The target was the MOSC domain of human mitochondrial amidoxime reducing component 2.

Target sequence: GRTSRKLLPTLDQNFQVAYPDYCPLLIMTDASLVDLNTRMEKKMKMENFRPNIVVTGCDAFEEDTWDELLIGSVEVKKVMACPRCILTTVDPDTGVIDRKQPLDTLKSYRLCDPSERELYKLSPLFGIYYSVEKIGSLRVGDPVYRM

Starting nanobody, numbered sequentially along the chain: DVQLVESGGGLVQAGGSLRLSCAASGFTFSKDIMYWGRQAPGKGREWVSGISPDGKNTAYASSVKGRFTISRDNAKNTLYLQMNNLKPEDTALYYCARNPAYPRVGSGSGSIHWGQGTQVTVSS

The predicted pose of the binder on its target:
């Protein structure tokens, strides 16, 4: 099915933790956030996870199967899943750290397959990093296609 | 066999209300997270709301928060969606889904069970 995405206003410093710093894009889906919040009393906001692109119109965790995407005129390719650490627990409104959530909840269902244990260890995975393969333009509401 | 049967859809004017039901069988309903989703013509699937097995935690898409209420009755194996202040953009096929607990990424990602859906049409 067709999917739509939400552009974030700018790429920022949060990409500099990923592999090549020049343009890993963190892509997340709204459905996966709805699923997480179903498991938690304290609701998380998409801002807690700091994505660059939010995709709508897909099933929860569908992004786990995506590899190459066409977003507007931009082509991107999966680099790796985003391992989450204690910094995910910082409340973006208050700066307060919760040492247990959402990390404990994510660890209950988002650990990697054992075959990837060397790469991800025991960090839960939430969100996917992509590299730009073909530059272009994109806008909020542009369709997202799997290639 | 897992079966999910939605009912309660229909034609309603904007501002109106409907209550959807989803009758579940073939699994231990009280142990699964349950969802409502919807698909409007020509659009991708949208996750609308979810509810934890014990009913204590709920989540909503921003487009419906404050207007829709998910609930469940584990004694009757039934999931509900109360929809208030309906808008034409709420027009869609609504379906329920179960997502069995998965201990790892990818270990059950294609096994979400969906119902057949119930049509909700909101006229302006």
């Amino acid at each position: 099915g067709r999917t739509s995405r939400k552009l974030l206003p700018t790429l920022d410093q949060n990409f500099q933790v990923a592999y090549p710093d020049y343009c890993p894009l963190l892509i997340m889906t709204d459905a996966s956030l709805v699923d997480l919040n179903t498991r938690m009393e304290k609701k998380m906001k998409m801002e807690n996870f700091r994505p660059n692109i939010v995709v709508t119109g897909c099933d929860a965790f569908e992004e786990d199967t995506w590899d190459e995407l066409l977003i507007g005129s931009v082509e991107v390719k999966k680099v790796m899943a985003c391992p989450r650490c204690i910094l995910t627990t910082v409340d973006p409104d208050t700066g307060v750290i919760d040492r247990k959530q959402p990390l404990d909840t994510l660890k209950s269902y988002r650990l990697c397959d054992p075959s990837e244990r060397e790469l991800y260890k025991l960090s839960p995975l939430f969100g996917i990093y992509y590299s730009v393969e073909k530059i272009g333009s994109l806008r909020v509401g542009d369709p997202v296609y799997r290639m | 066999d897992v079966q999910l049967v939605e009912s309660g859809g229909g034609l309603v004017q904007a501002g109106g209300s409907l209550r959807l039901s989803c009758a579940a069988s073939g699994f231990t309903f009280s142990k699964d997270i349950m969802y409502w989703g919807r698909q409007a013509p020509g659009k991708g699937r949208e996750w609308v709301s979810g509810i934890s097995p014990d009913g204590k935690n709920t989540a909503y898409a921003s487009s419906v928060k404050g207007r829709f209420t998910i609930s469940r009755d584990n004694a009757k194996n039934t999931l509900y969606l109360q929809m208030n202040n309906l808008k034409p953009e709420d027009t869609a096929l609504y379906y329920c889904a179960r997502n069995p607990a998965y201990p790892r990424v990818g270990s059950g990602s294609g096994s979400i069970h969906w119902g057949q859906g119930t049509q909700v049409t909101v006229s302006s």

All structures and outcomes here were predicted computationally, and none was tested by experiment.

The first mutant, I33Q in CDR1, was predicted to destabilize the complex severely. Ile33 had rested against target Thr38 and Arg39, and with glutamine the nanobody could not be placed reliably. The longer side chain may have fitted that spot poorly.

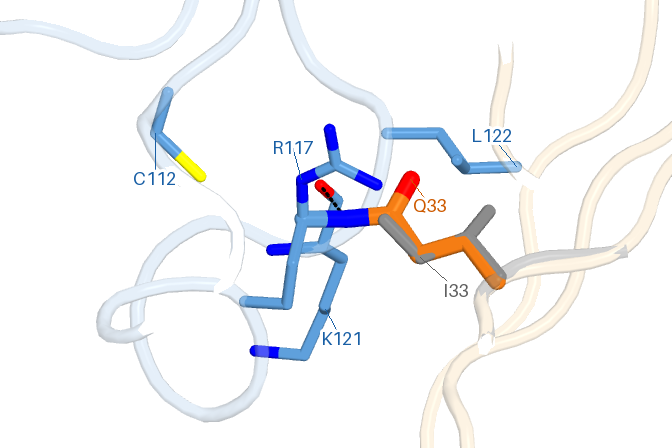
I33Q near target Cys112 and Arg117, with the old binder overlaid on the new pose (old side chain gray, new orange, target residues blue). These views use one predicted model apiece and draw its polar contacts as dashes; only those that persist from model to model count as bonds in the text.

R104L in CDR3 was computed to be strongly unfavorable. Arg104 had lain against target Pro114, a contact the shorter leucine perhaps could not reach, and no dependable binding mode remained.

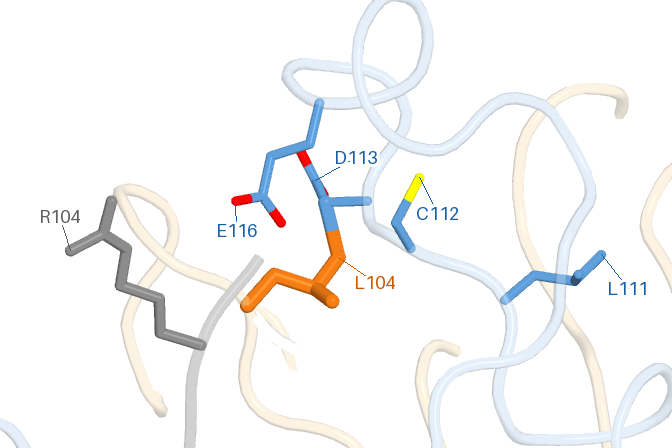
R104L overlaid in the new pose, near target Leu111, Cys112 and Asp113.

A large destabilization was also predicted for N57R in CDR2. Asn57 had touched target Met40 and hydrogen-bonded to the Glu41 backbone. Arginine was probably too long for that geometry, and the pose became uncertain.

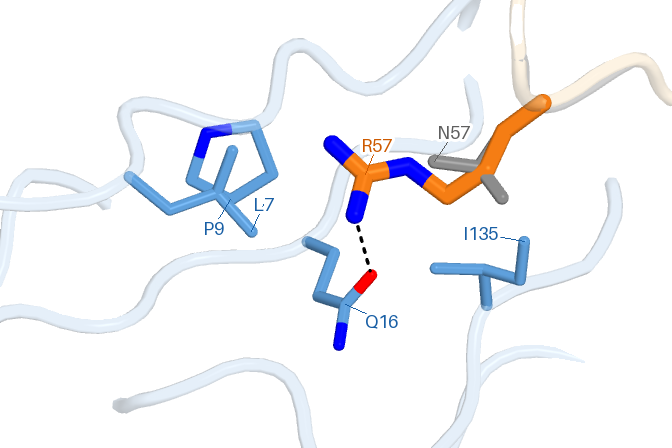
N57R overlaid in the new pose, near target Leu7, Pro9 and Gln16.

V105A was computed to be highly unfavorable. In CDR3, Val105 had nestled against target Arg110, Leu111 and Leu125 while pairing its backbone with Leu111. Trimming it left no clear pose, suggesting that the starting interface depended on this packing.

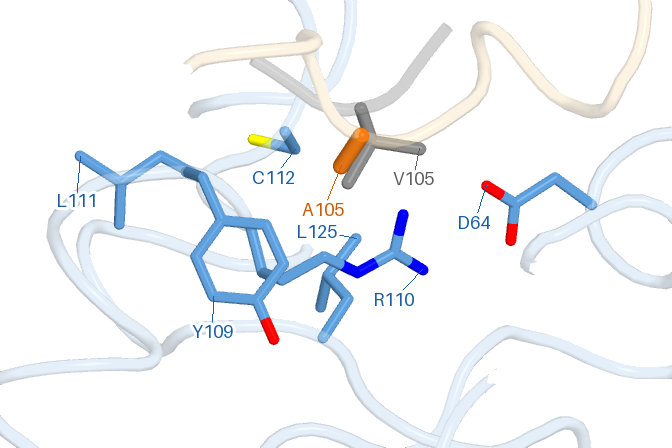
V105A with target Arg110, Leu111 and Leu125.

Y102S+P103W was predicted to destabilize the complex greatly. Both CDR3 residues had only grazed target Ser108 and Tyr109, so their contacts did not explain the loss of a defined pose.

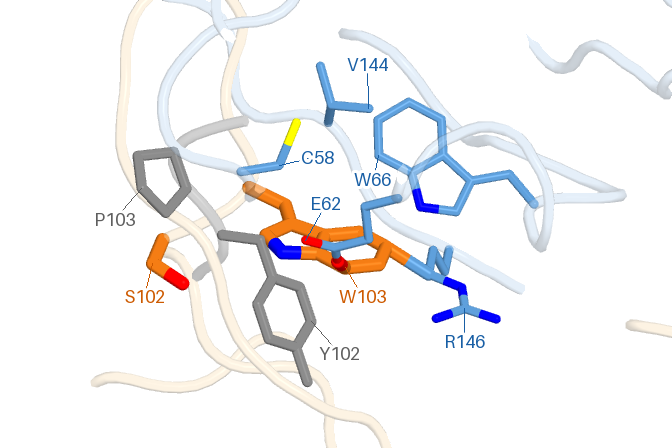
Y102S+P103W overlaid in the new pose, near target Glu62 and Trp66.

For N57M+T58S, the computed effect was again very unfavorable, with no trustworthy placement. Methionine cannot replace the hydrogen bond from Asn57 to the target's Glu41 backbone, a plausible cause. Binder Thr58 had only brushed target Asn37, but its share could not be separated.

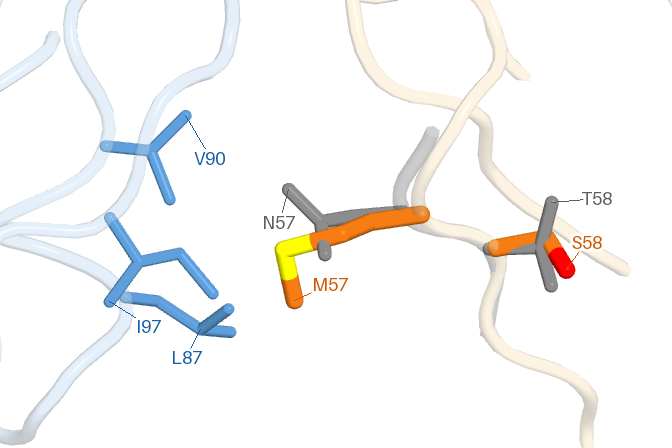
N57M+T58S overlaid in the new pose, near target Leu87, Val90 and Ile97.

R104W was computed to be probably unfavorable. Tryptophan kept the contact with target Pro114, spread onto Cys112 and Asp113, and hydrogen-bonded to Asp113. However, binder Arg45 and Asn57 lost their hydrogen bonds to the backbone of target Cys58 and Glu41, which may have outweighed the local gain.

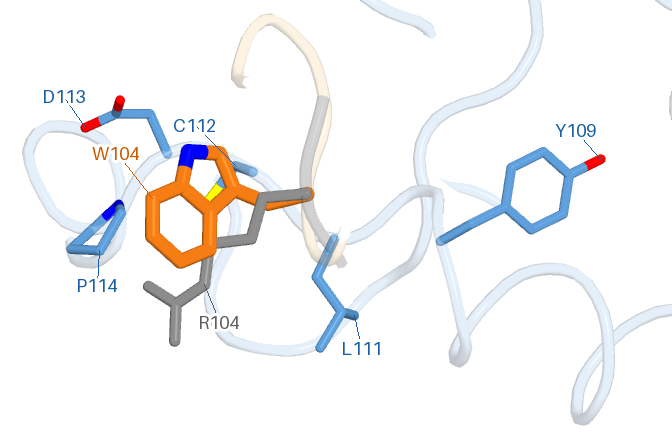
R104W with target Cys112, Asp113 and Pro114.

N99R+V105A was predicted to stabilize the complex slightly and replaced the starting design as the incumbent. In CDR3, Asn99 had scarcely reached the target, whereas Arg99 formed a salt bridge with its Asp35, despite lying near its like-charged Arg39. Ala105 kept only the packing on target Arg110. Since V105A alone had fared so badly, the arginine apparently compensated for it.

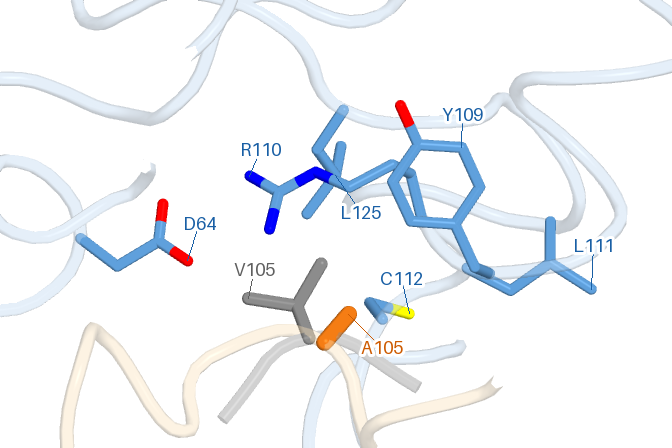
V105A with target Arg110, Leu111 and Leu125.

S52N in CDR2 was computed to be roughly neutral and was not kept. Either side chain only skimmed target Thr38. Binder Arg104 picked up contacts with target Cys112 and Pro114, while Asn57 let go of target Met40 and Glu41, perhaps an even trade.

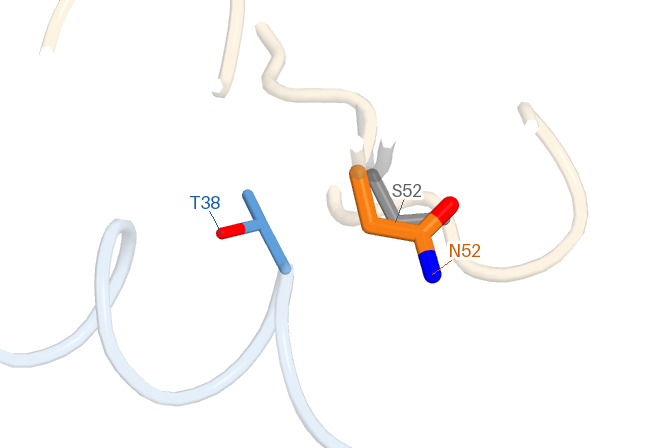
S52N beside target Thr38.

Y102N+S109A in CDR3 was predicted to destabilize the complex. Asn102 gave up the tyrosine's packing on target Ser108, although Ala109 added target Glu62 to an existing Asp59 contact. Framework Trp47 also lost its hydrogen bond to the target's Cys58 backbone and its packing on Asp59, and a new bond to target Asp30 seemingly did not make up the difference.

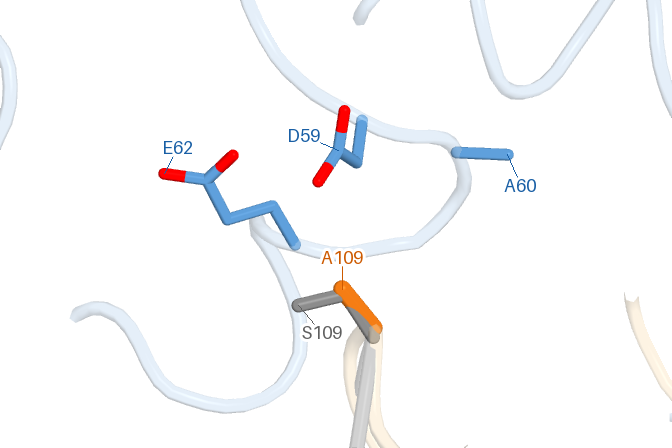
S109A with target Asp59, Ala60 and Glu62.

P53H+Y102R was computed to be strongly unfavorable, leaving the pose unresolved. Binder Pro53 had made no lasting target contact, while Tyr102 had leaned on target Ser108. Either a change in CDR2 shape or the loss of the aromatic ring could have been responsible.

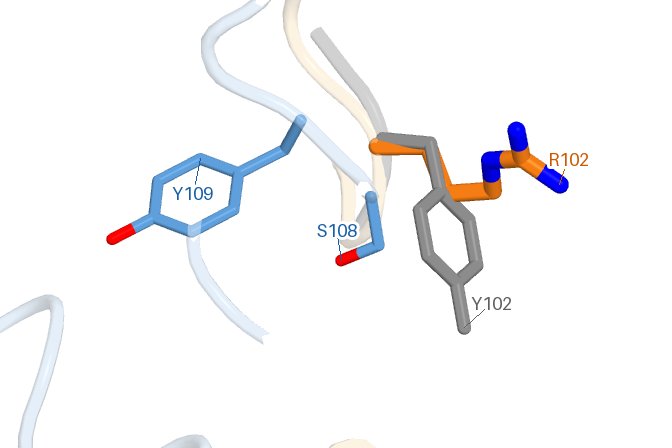
Y102R with target Ser108 and Tyr109.

I33L+S52N was computed to be favorable and became the incumbent. Leucine lay against target Arg39 as isoleucine had, and Asn52 still hardly met target Thr38. Because S52N alone had been neutral, the gain probably came from leucine or from the pairing. The contacts offered no explanation, and binder Trp47 even lost its hydrogen bond to target Cys58.

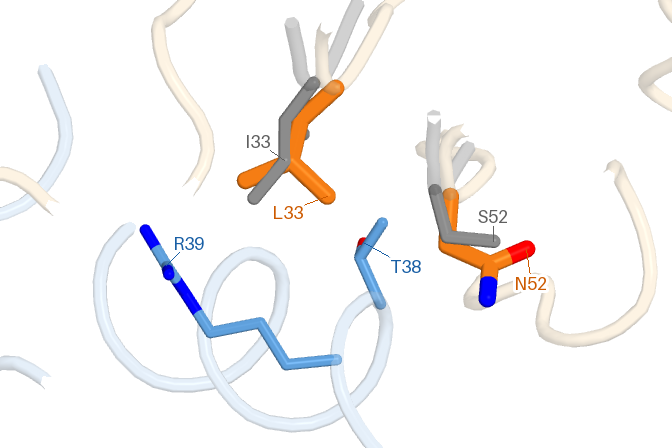
I33L+S52N with target Thr38 and Arg39.

L33D was predicted to stabilize the complex further and was carried forward. The side chain's packing shifted from target Arg39 to Thr38, and binder Tyr102 moved from target Ser108 onto Arg39. Binder Ala105 also reached target Leu125, and the Gly108 backbone hydrogen-bonded to target Asp64. A short carboxylate may suit the surroundings of Arg39 better than the longer, neutral glutamine tried in the starting design, although no salt bridge appeared.

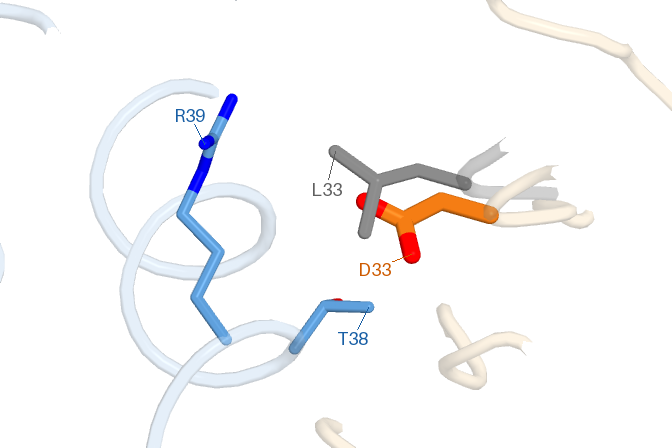
L33D with target Thr38 and Arg39.

Severe destabilization was predicted for G106R+S109K. In the incumbent, the Gly106 backbone had hydrogen-bonded to target Asp64, and Ser109 to the backbone of target Ala60 and Glu62. Positive charges might seem suited to this acidic patch, but no reliable pose emerged, possibly because the loop lay too close to accept long side chains.

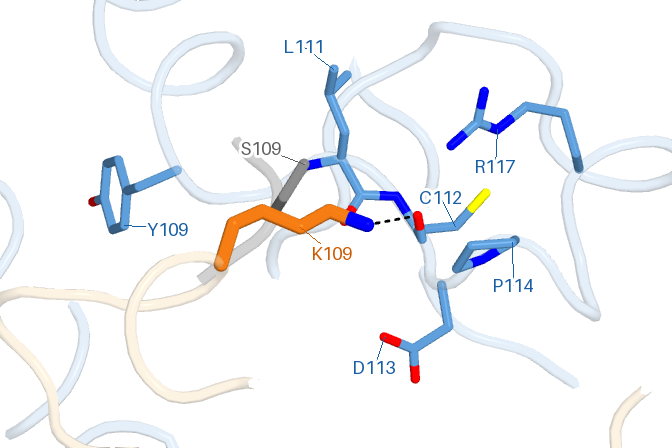
S109K overlaid in the new pose, near target Tyr109, Leu111 and Asp113.

Y35H+N57K was computed to be very unfavorable, with the binding mode left in doubt. Binder Tyr35 had hydrogen-bonded to target Asp35 and rested on Thr38, while Asn57 had held target Met40 and Glu41. Histidine may have been too short, or lysine too long, to preserve these contacts.

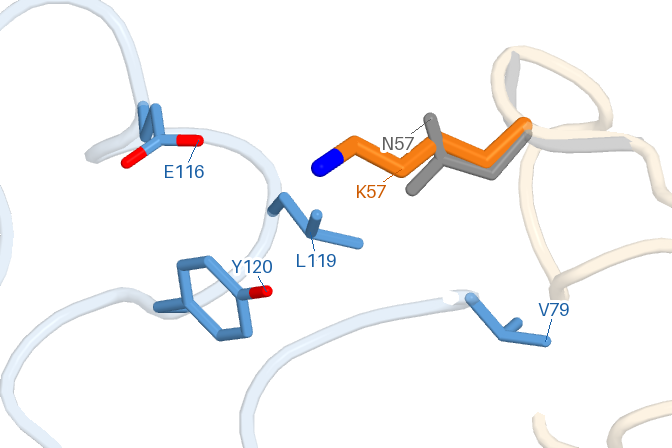
N57K overlaid in the new pose, near target Glu116, Leu119 and Tyr120.

Y35D+G50M was likewise predicted to destabilize the complex greatly and gave no convincing pose. The new aspartate would have put a negative charge where tyrosine had bonded to target Asp35. Methionine may also have crowded target Val34 and Thr38, which binder Gly50 had lightly touched.

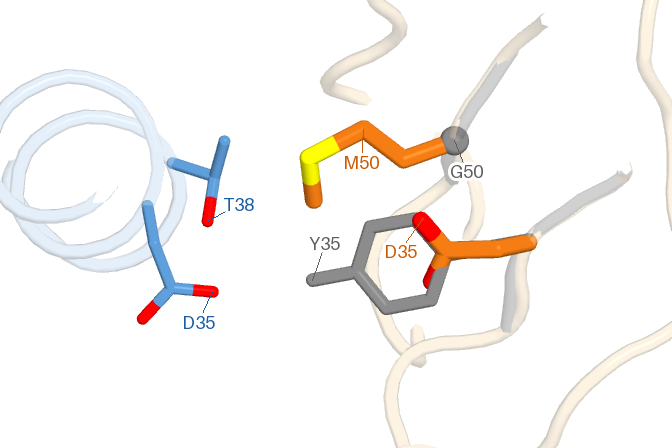
Y35D+G50M overlaid in the new pose, near target Asp35 and Thr38.

R99G+G110A was computed to be highly unfavorable, and the nanobody had no settled placement. It removed the Arg99 salt bridge to target Asp35 and its hydrogen bond to the target's Ala60 backbone. Binder Gly110 had made no persistent contact, though alanine there could have distorted CDR3, so neither mutation could be blamed alone.

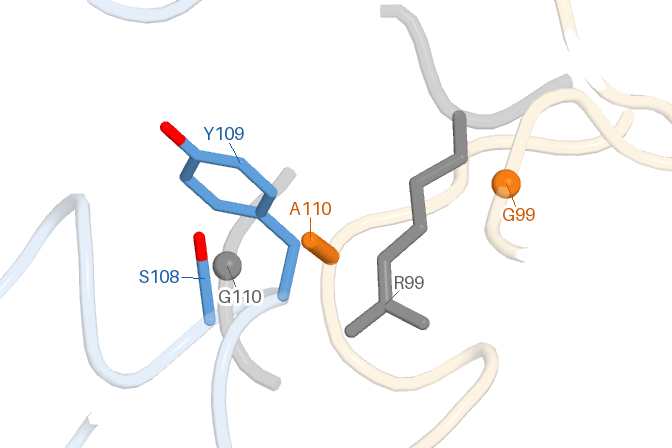
R99G+G110A overlaid in the new pose, near target Ser108 and Tyr109.

The best design of the series was therefore I33D+S52N+N99R+V105A, computed to be far more favorable than the start, with a confidently modelled interface.

Final sequence: DVQLVESGGGLVQAGGSLRLSCAASGFTFSKDDMYWGRQAPGKGREWVSGINPDGKNTAYASSVKGRFTISRDNAKNTLYLQMNNLKPEDTALYYCARRPAYPRAGSGSGSIHWGQGTQVTVSS

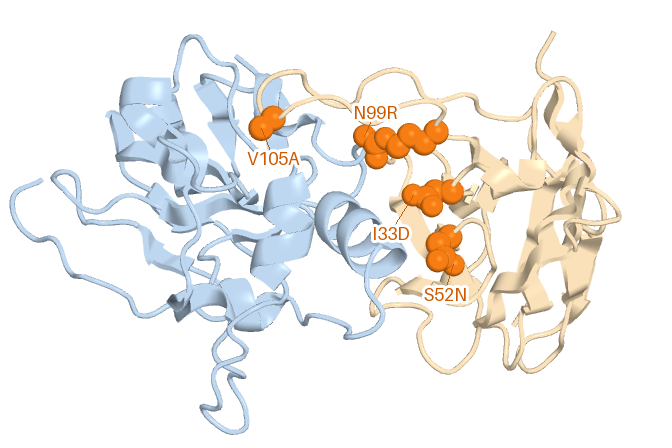
The final complex, with the target pale blue, the binder pale orange and side chains that differ from the start as orange spheres.

Overall, the predictions favored a binder that gripped the target's helical Asp35, Thr38 and Arg39. That meant arginine at binder position 99 and tyrosine at 35 to engage Asp35, aspartate ahead of an aliphatic residue at 33 against Thr38, and tyrosine at 102 against Arg39. The target's loops were held by a compact asparagine at 57, meeting Met40 and Glu41, and by framework Arg45 and Trp47, which supplied backbone pairing and aromatic packing along target Cys58 to Ala60. Small CDR3 residues, Gly106, Gly108 and Ser109, hydrogen-bonded along the target's acidic stretch from Ala60 to Asp64.

The predictions argued against glutamine at binder position 33, long side chains at 57, leucine and probably tryptophan at 104, and trimming Val105 without Arg99 in place. On the weaker evidence of paired mutations, they also disfavored replacing Tyr35, Arg99 or Tyr102, or putting bulky cations at 106 and 109.